# Edits to a minibinder against a Comamonas DUF4265 protein

The target was a DUF4265 domain-containing protein from Comamonas.

Target sequence: MAVWQFDLLFIPRDGHLPVRAQECFDASTFSSHEASVAQVWLLDRLGEPDEMMDDWFVYGSTAGNRVDVVLDEALEEGISARIDARSRDSEFVNRICDLCKLLEAKLFSVELWRLAEASPSAIESAFRCSRAAAYIQDPERFLRDAVRPGLTPP

Starting minibinder sequence: KIFRFSGDDFLLDILLALIDDPKMLRVFKKLVRSSGYVSSEIKELVEMLGDNPEKFREFVTKGKKKNGKKLTVEQVKEEYEEYIENE

In silico complex, binder last:
């Protein structure tokens, strides 16, 4: 994941809160049917996906604003949005909110370890707390701070 | 998807991200070289990239096709050394 990228995981509104493990976390995901509904919707709005590998589909700009649908149980299954801080796009944020409505989902930031409501203002509020926002505002300062002790606990 | 929460993974993640931004990669390399706080593994990897980040990008891209495994800094360094030696 690049430093200018901010990710939001879609989880079912009624799903359990994400549970942190030592090197990973567990979160509620969507059924195969719900994922298929999302894929049809995403195809219509964001175009043909790029298949990164089997059962990993990327809708939108692969290097930019995108939605990932991962169906393989051996991978972390799920649906996530990636916001590119270098190429902010309010229409893409609206797409995230619309997809939340379609799936009856809420959003979760693993970086910030917090939920966000499916609204543009909530997404913007979470983004402003992110490393991506800090990097874009002053990349040299961000990098300078990164090479010093004690900077990094998520 | 597996997330790591601390340590050299943060600096490795920055390095991997900056292969697409050569200007900021040069800045990061200078900062790494001048820091007394950065691990020797990260410093060695930065030196191995030299002025040819395209080779490292190629390596990273091929590694993503094996998906599902996140390598440590030492594993990345060792695998990249083999990659550049085998051309």
């Amino acid at each position: 994941m690049a430093v200018w990228q901010f990710d939001l995981l879609f989880i079912p509104r009624d799903g359990h809160l994400p549970v942190r493990a030592q090197e990973c976390f567990d979160a509620s995901t969507f059924s195969s049917h719900e994922a298929s509904v999302a894929q049809v919707w995403l195809l219509d709005r964001l175009g043909e996906p790029d298949e990164m590998m089997d059962d990993w589909f990327v809708y939108g700009s692969t290097a930019g604003n995108r939605v990932d649908v991962v169906l393989d149980e051996a991978l972390e299954e799920g649906i996530s949005a990636r916001i590119d801080a270098r190429s902010r796009d309010s229409e893409f944020v609206n797409r995230i909110c619309d997809l939340c409505k379609l799936l009856e989902a809420k959003l979760f930031s693993v970086e910030l370890w917090r939920l966000a409501e499916a609204s543009p203002s909530a997404i913007e509020s979470a983004f402003r707390c992110s490393r991506a926002a800090a990097y874009i505002q002053d990349p040299e300062r961000f990098l300078r701070d990164a090479v010093r002790p004690g900077l990094t606990p998520p | 998807k597996i997330f790591r929460f601390s340590g050299d993974d943060f600096l490795l993640d920055i390095l991997l991200a900056l292969i697409d931004d050569p200007k900021m990669l040069r800045v990061f390399k200078k900062l790494v070289r001048s820091s007394g706080y950065v691990s020797s593994e990260i410093k060695e990897l930065v030196e191995m990239l030299g002025d040819n980040p395209e080779k490292f990008r190629e390596f990273v891209t091929k590694g993503k096709k094996k998906n599902g495994k996140k390598l440590t800094v030492e594993q990345v360094k060792e695998e990249y050394e083999e990659y550049i030696e085998n051309e």

All structures and outcomes below were predicted by computation, and none was tested in the laboratory.

1. The first mutant, Phe3Tyr/Met24Leu/Asn67Asp, was a far better predicted binder than the starting design. In the binder's first strand, Phe3 had rested on target Phe25. Tyr3 kept that contact, added a backbone hydrogen bond to it, and reached target Leu9, Ala27 and Thr29, while binder Lys1 gained a salt bridge to target Asp72. In the second helix, Leu24 retained target Pro139 and Leu143 but left Glu140, and loop residue Asp67 made no lasting contact. A better-seated strand plausibly contributed, although no edit was tested alone. All three were carried forward in the incumbent, the best design so far.

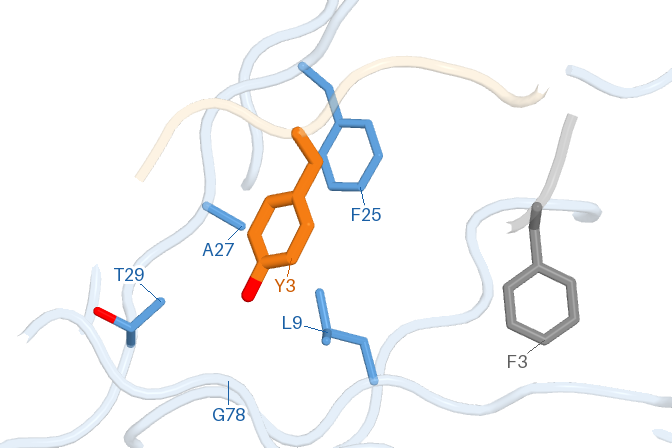
Phe3Tyr beside target Leu9, Phe25, Ala27 and Thr29, with the old binder overlaid on the new pose, the old side chain gray, the new one orange and target residues blue. Dashes in these pictures mark polar contacts in a single prediction; the text follows the consensus of the predictions, so the two can differ.

2. With Phe5Leu/Phe10Tyr/Tyr37Arg, predicted binding was much weaker than the incumbent's. Binder Phe5, just past the strand, had touched target Arg20, Glu23, Cys24, Phe25, Val110 and Trp113, whereas Leu5 held none of them. Tyr10, in the first helix, lost target Phe142, and loop residue Arg37 only grazed target Pro149. The binder shifted, and its Lys1 lost backbone bonds to target Asp26 and Ala27. With three aromatic sites disturbed together, the cost could not be assigned to one.

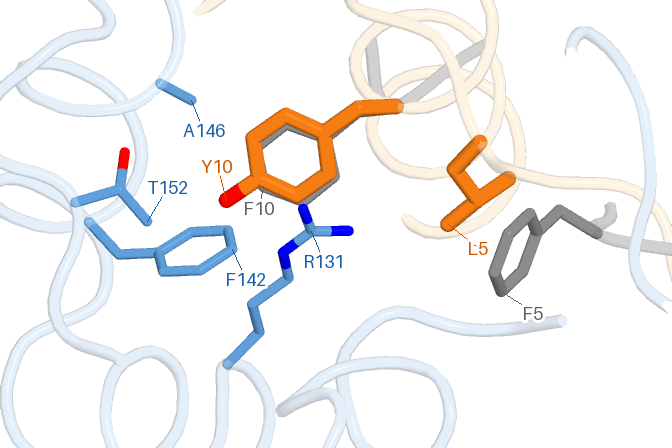
Phe5Leu/Phe10Tyr with target Arg131, Phe142, Ala146 and Thr152, the old binder overlaid on the new pose.

3. Computed binding went down with Arg4Asp/Phe5Asp/Lys23Tyr. Tyr23, in the binder's second helix, gained packing and a hydrogen bond with target Glu140, but neither aspartate held on to the target. The pose moved, and binder Lys1 again lost its backbone bonds. A short, charged side chain was probably a poor substitute for the Phe5 ring on a partly hydrophobic surface.

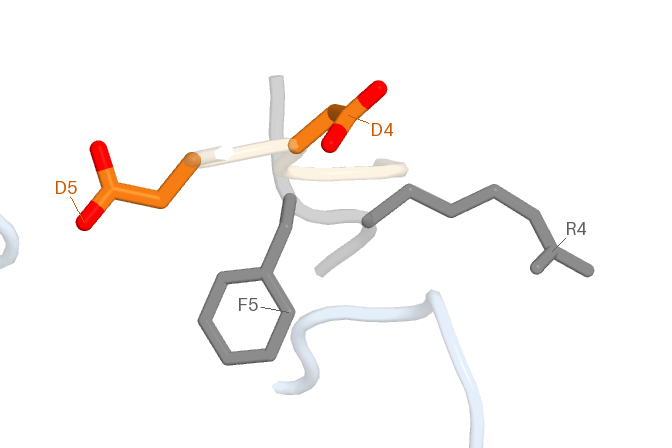
Arg4Asp/Phe5Asp with the old binder overlaid on the new pose and no target residue near enough to draw.

4. Lys1Pro/Leu11Trp was predicted to be severely damaging. Binder Pro1 kept the backbone bond to target Ala27 but lost the bond to Asp26 and the salt bridge to Asp72, consistent with proline's constrained backbone and uncharged side chain. In the first helix, Trp11 reached target Val147 as well as Ala146, yet binder Ile14 came away from target Val3. The bulky indole may have unsettled the helix's fit.

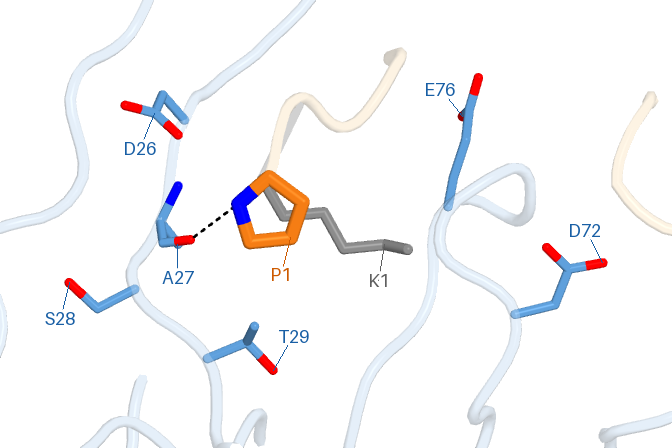
Lys1Pro among target Asp26, Ala27, Thr29, Asp72 and Glu76.

5. Leu18Pro/Phe28Ala/Leu31Met gave a far poorer predicted binder. In the incumbent, all three helical positions had converged on target Leu143, with Phe28 and Leu31 also covering target Val147. The mutant could not be placed reliably on the target, so its contacts were unknown. Proline tends to break helices and alanine leaves a cavity where a ring stood, so the binder's own fold may have suffered along with its interface.

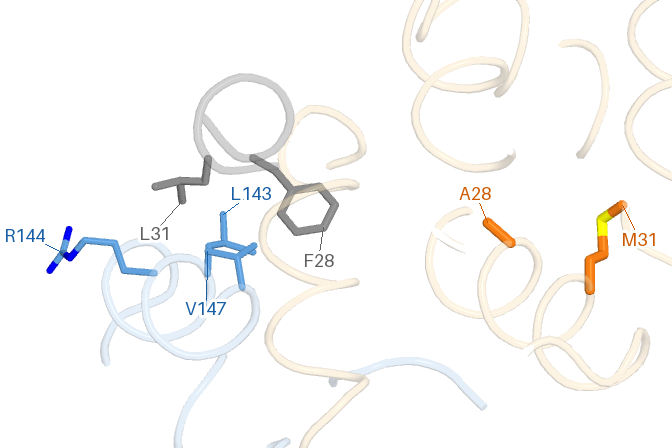
Phe28Ala/Leu31Met near target Leu143, Arg144 and Val147, the mutant overlaid on the earlier design's pose.

6. Predicted binding was also much weaker for Val32Ala/Tyr37Phe/Val38Met. In the loop after the binder's second helix, Phe37 spread from target Pro149 to Val147 and Arg148, and Met38 stayed on target Val147. However, Ala32 lost valine's faint touch on that residue, and the unedited binder Ser35 lost both its packing and its hydrogen bond to the Val147 backbone. The loop's precise shape may have mattered more than added hydrophobic contact.

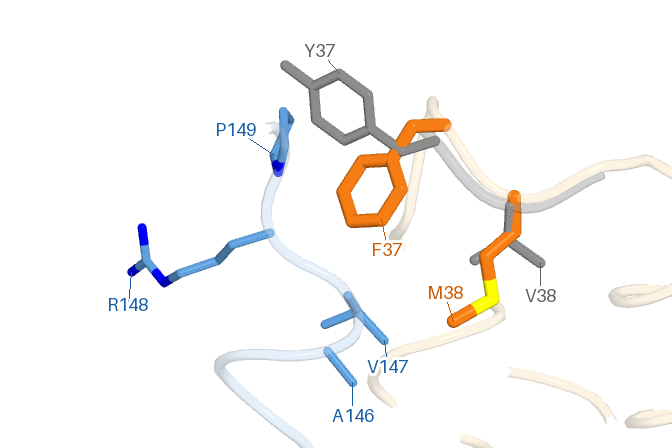
Tyr37Phe/Val38Met beside target Ala146, Val147, Arg148 and Pro149.

7. The mutant Arg4Met/Phe5Ile/Leu31Met was a poorer predicted binder than the incumbent. Met4 gained target Cys24, and Met31 kept leucine's partners. Ile5 preserved the backbone bond to target Glu23 and the packing from Glu23 to Phe25, but no longer reached target Arg20, Val110 or Trp113. This suggested that binder position 5 needed the breadth of a ring as well as hydrophobicity.

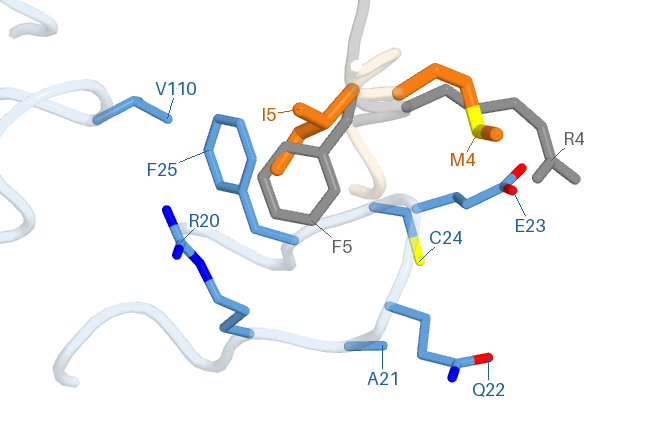
Arg4Met/Phe5Ile against target Arg20 through Phe25 and Val110.

8. Under Lys1Asn/Asp8Leu/Gly68Tyr, computed binding went down. Neither new loop residue, Leu8 or Tyr68, engaged the target. Asn1 kept lysine's backbone bonds but exchanged the salt bridge to target Asp72 for a hydrogen bond to the target Glu77 backbone. As the binder's strand gained contacts around target Glu76 and Glu77, its Phe5, Leu11 and Ser35 lost packing on target Trp113, Ala146 and Val147, respectively. Those losses may have outweighed the gains.

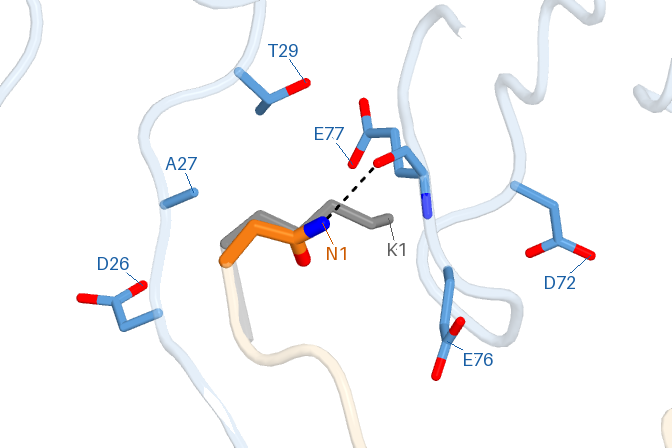
Lys1Asn with target Asp26, Ala27, Thr29, Asp72, Glu76 and Glu77.

9. Ala17Ser/Leu31Glu was predicted to be advantageous. In the binder's first helix, Ala17 had lain against target Val3 and Trp4. Ser17 kept both, added target Ala2 and hydrogen-bonded to the Val3 backbone, as a small hydroxyl-bearing side chain can in a tight space. Glu31 gave up target Leu143, which binder Val27 now covered, and stayed on target Arg144 and Val147. Its negative charge may have suited the arginine, though no salt bridge appeared. Binder Lys1 lost its salt bridge to target Asp72, which was apparently dispensable. The two edits, whose contributions were not separated, both passed into the new incumbent.

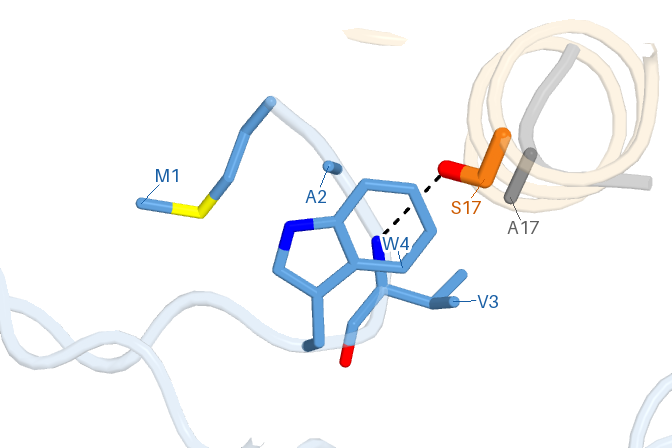
Ala17Ser beside target Met1, Ala2, Val3 and Trp4.

10. Against this incumbent, Lys1His/Gly68Leu made predicted binding weaker. Leu68, like the glycine before it, had no stable target partner. His1 kept the strand's backbone bonds and added hydrogen bonds to the backbone of target Leu75 and Glu77. Meanwhile binder Tyr3, Phe5 and Leu18 lost target Glu77, Trp113 and Tyr135, respectively. A closer grip at the strand's tip seemed to come at the expense of packing elsewhere.

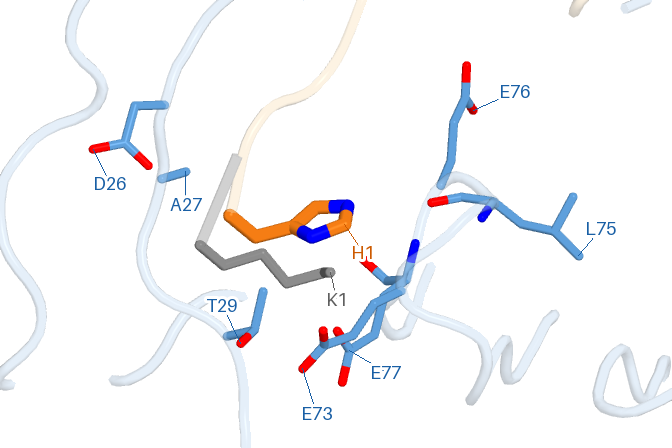
Lys1His among target Asp26, Ala27, Thr29, Glu73, Leu75, Glu76 and Glu77.

11. Arg4Asn/Gly7Arg left computed binding essentially unchanged. Asn4 lost target Glu76, while Arg7 extended from a previously unengaged loop position to hydrogen-bond with target Thr152 and the backbone of Ala146, Val147 and Arg148. The binder's strand also changed register: Lys1 paired with target Phe25 instead of Ala27, and Tyr3 paired with target Glu23. Gains and losses may have cancelled, and the incumbent was retained.

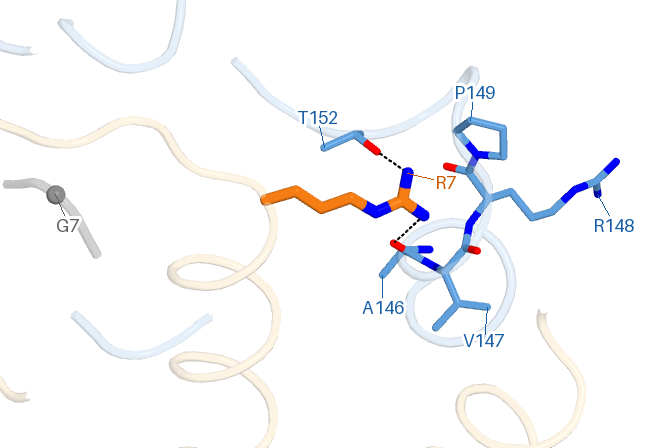
Gly7Arg near target Ala146 through Pro149 and Thr152, the old binder overlaid on the new pose.

12. A poorer predicted binder resulted from Arg4Asn/Glu31Lys. Asn4 again let go of target Glu76. Lys31 lay on target Leu143, Arg144 and Val147, while binder Val27 lost target Leu143 and binder Phe5 lost target Trp113. Since the previous mutant had carried Arg4Asn without net cost, suspicion fell on placing a positive charge beside target Arg144, though that edit was not isolated.

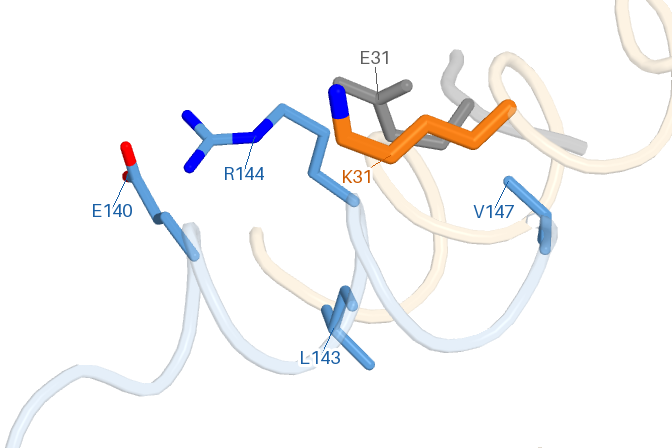
Glu31Lys with target Glu140, Leu143, Arg144 and Val147.

13. Ile2Lys/Arg4Asn/Ile14Val was predicted to be tolerated, with binding about level. In the strand, Lys2 gave up isoleucine's packing on target Cys24 and Asp26, and Asn4 left target Glu76. In the first helix, the shorter Val14 kept target Val3 but not Phe142, and binder Leu18 lost target Tyr135. These contacts appeared to carry little net weight. The edits were not carried forward.

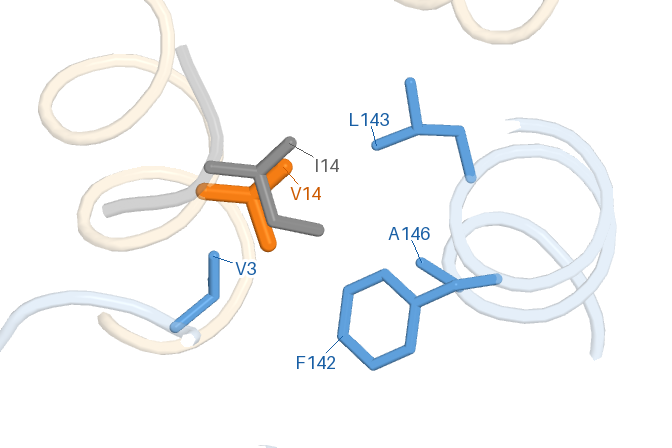
Ile14Val beside target Val3, Phe142, Leu143 and Ala146.

14. Computed binding went down sharply for Arg4Lys/Glu31Ser/Val32Tyr. Lys4 did not keep arginine's contact with target Glu76, and binder Lys1 and Tyr3 both came off target Glu77. In the second helix, Ser31 retained only target Arg144, while Tyr32 pressed on target Val147. Lost reach and charge at position 31, or crowding at 32, could have contributed, but the modest contact changes did not explain so large a fall.

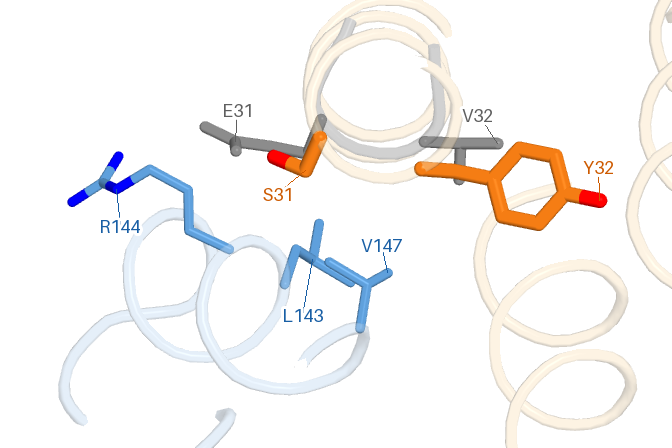
Glu31Ser/Val32Tyr against target Leu143, Arg144 and Val147.

15. With Arg4Ile/Ser17Gly, predicted binding was far weaker. The binder shifted so that Ile4 took up several of Phe5's partners, lying on target Arg20, Cys24 and Phe25 and pairing with the Glu23 backbone. Binder Lys1 lost its bonds to target Asp26 and Ala27. Gly17 lost the hydrogen bond to target Val3 and merely brushed Trp4. A hydrophobic residue at position 4 may have drawn the strand out of place while glycine loosened the helix.

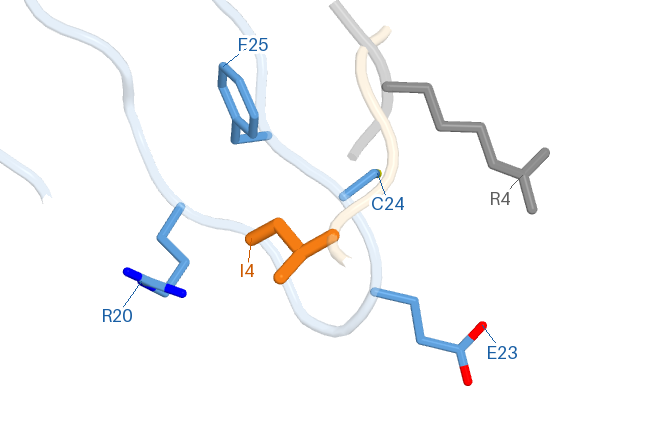
Arg4Ile with target Arg20, Glu23, Cys24 and Phe25, the old binder overlaid on the new pose.

16. Leu24Phe/Glu31Asp/Val32Trp, all in the binder's second helix, was predicted to be strongly damaging. Phe24 kept target Leu143 but lost Tyr135 and Pro139. Asp31 traded packing on target Arg144 and Val147 for a salt bridge to Arg148, and Trp32 lay on target Val147 and hydrogen-bonded to the Leu143 backbone. Binder Phe28 and Ser17 lost packing on target Leu143 and Val3, respectively. The larger rings probably disturbed a close fit that new polar bonds could not replace.

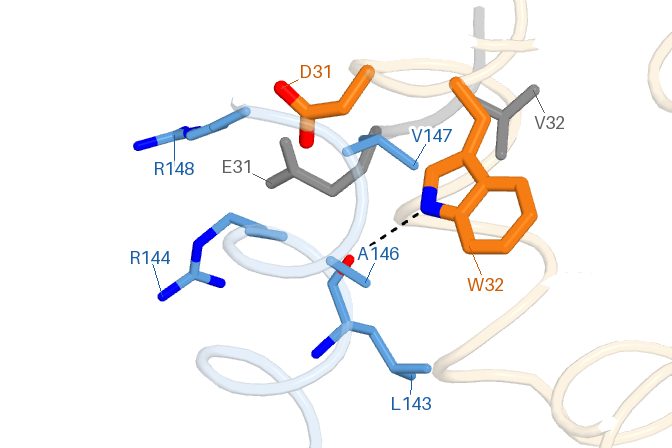
Glu31Asp/Val32Trp near target Leu143, Arg144, Ala146, Val147 and Arg148.

The best design overall was mutant 9, carrying Phe3Tyr/Ala17Ser/Met24Leu/Leu31Glu/Asn67Asp relative to the start. Its predicted binding was far stronger than the starting design's, and its interface was modelled with confidence.

Final sequence: KIYRFSGDDFLLDILLSLIDDPKLLRVFKKEVRSSGYVSSEIKELVEMLGDNPEKFREFVTKGKKKDGKKLTVEQVKEEYEEYIENE

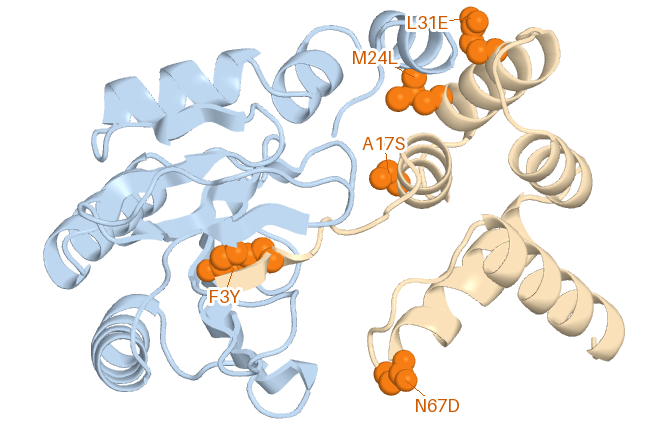
The whole final complex, with the target pale blue, the binder pale orange and side chains that differ from the start as orange spheres.

The predictions favored a binder strand paired with the target backbone from Glu23 to Ala27, through binder Lys1, Tyr3 and the adjoining Phe5. Tyrosine suited the surface around target Phe25, and phenylalanine spanned the patch from target Arg20 to Trp113. Every mutant that lost the Trp113 contact was a poorer predicted binder, as was every one that replaced Lys1. Binder positions 2 and 4 accepted the polar residues lysine and asparagine, respectively.

They also favored hydrophobic cover for the target helix bearing Phe142, Leu143, Ala146 and Val147, supplied by binder Phe10, Leu11, Ile14, Leu18, Leu24, Val27, Phe28 and Val38, with Tyr37 on nearby target Pro149. Around this patch, binder Ser17 and Ser35 provided small hydrogen-bonding groups for the target backbone, and binder Glu31 placed a long acidic side chain beside target Arg144.

Because edits always came in groups, the cautions remained inferences. The predictions argued against removing the rings at binder positions 5 and 28, putting proline or glycine into the first helix, using a short or positive residue at 31, and making Val32 smaller or much larger. New contacts often failed to compensate when the existing fit was disturbed.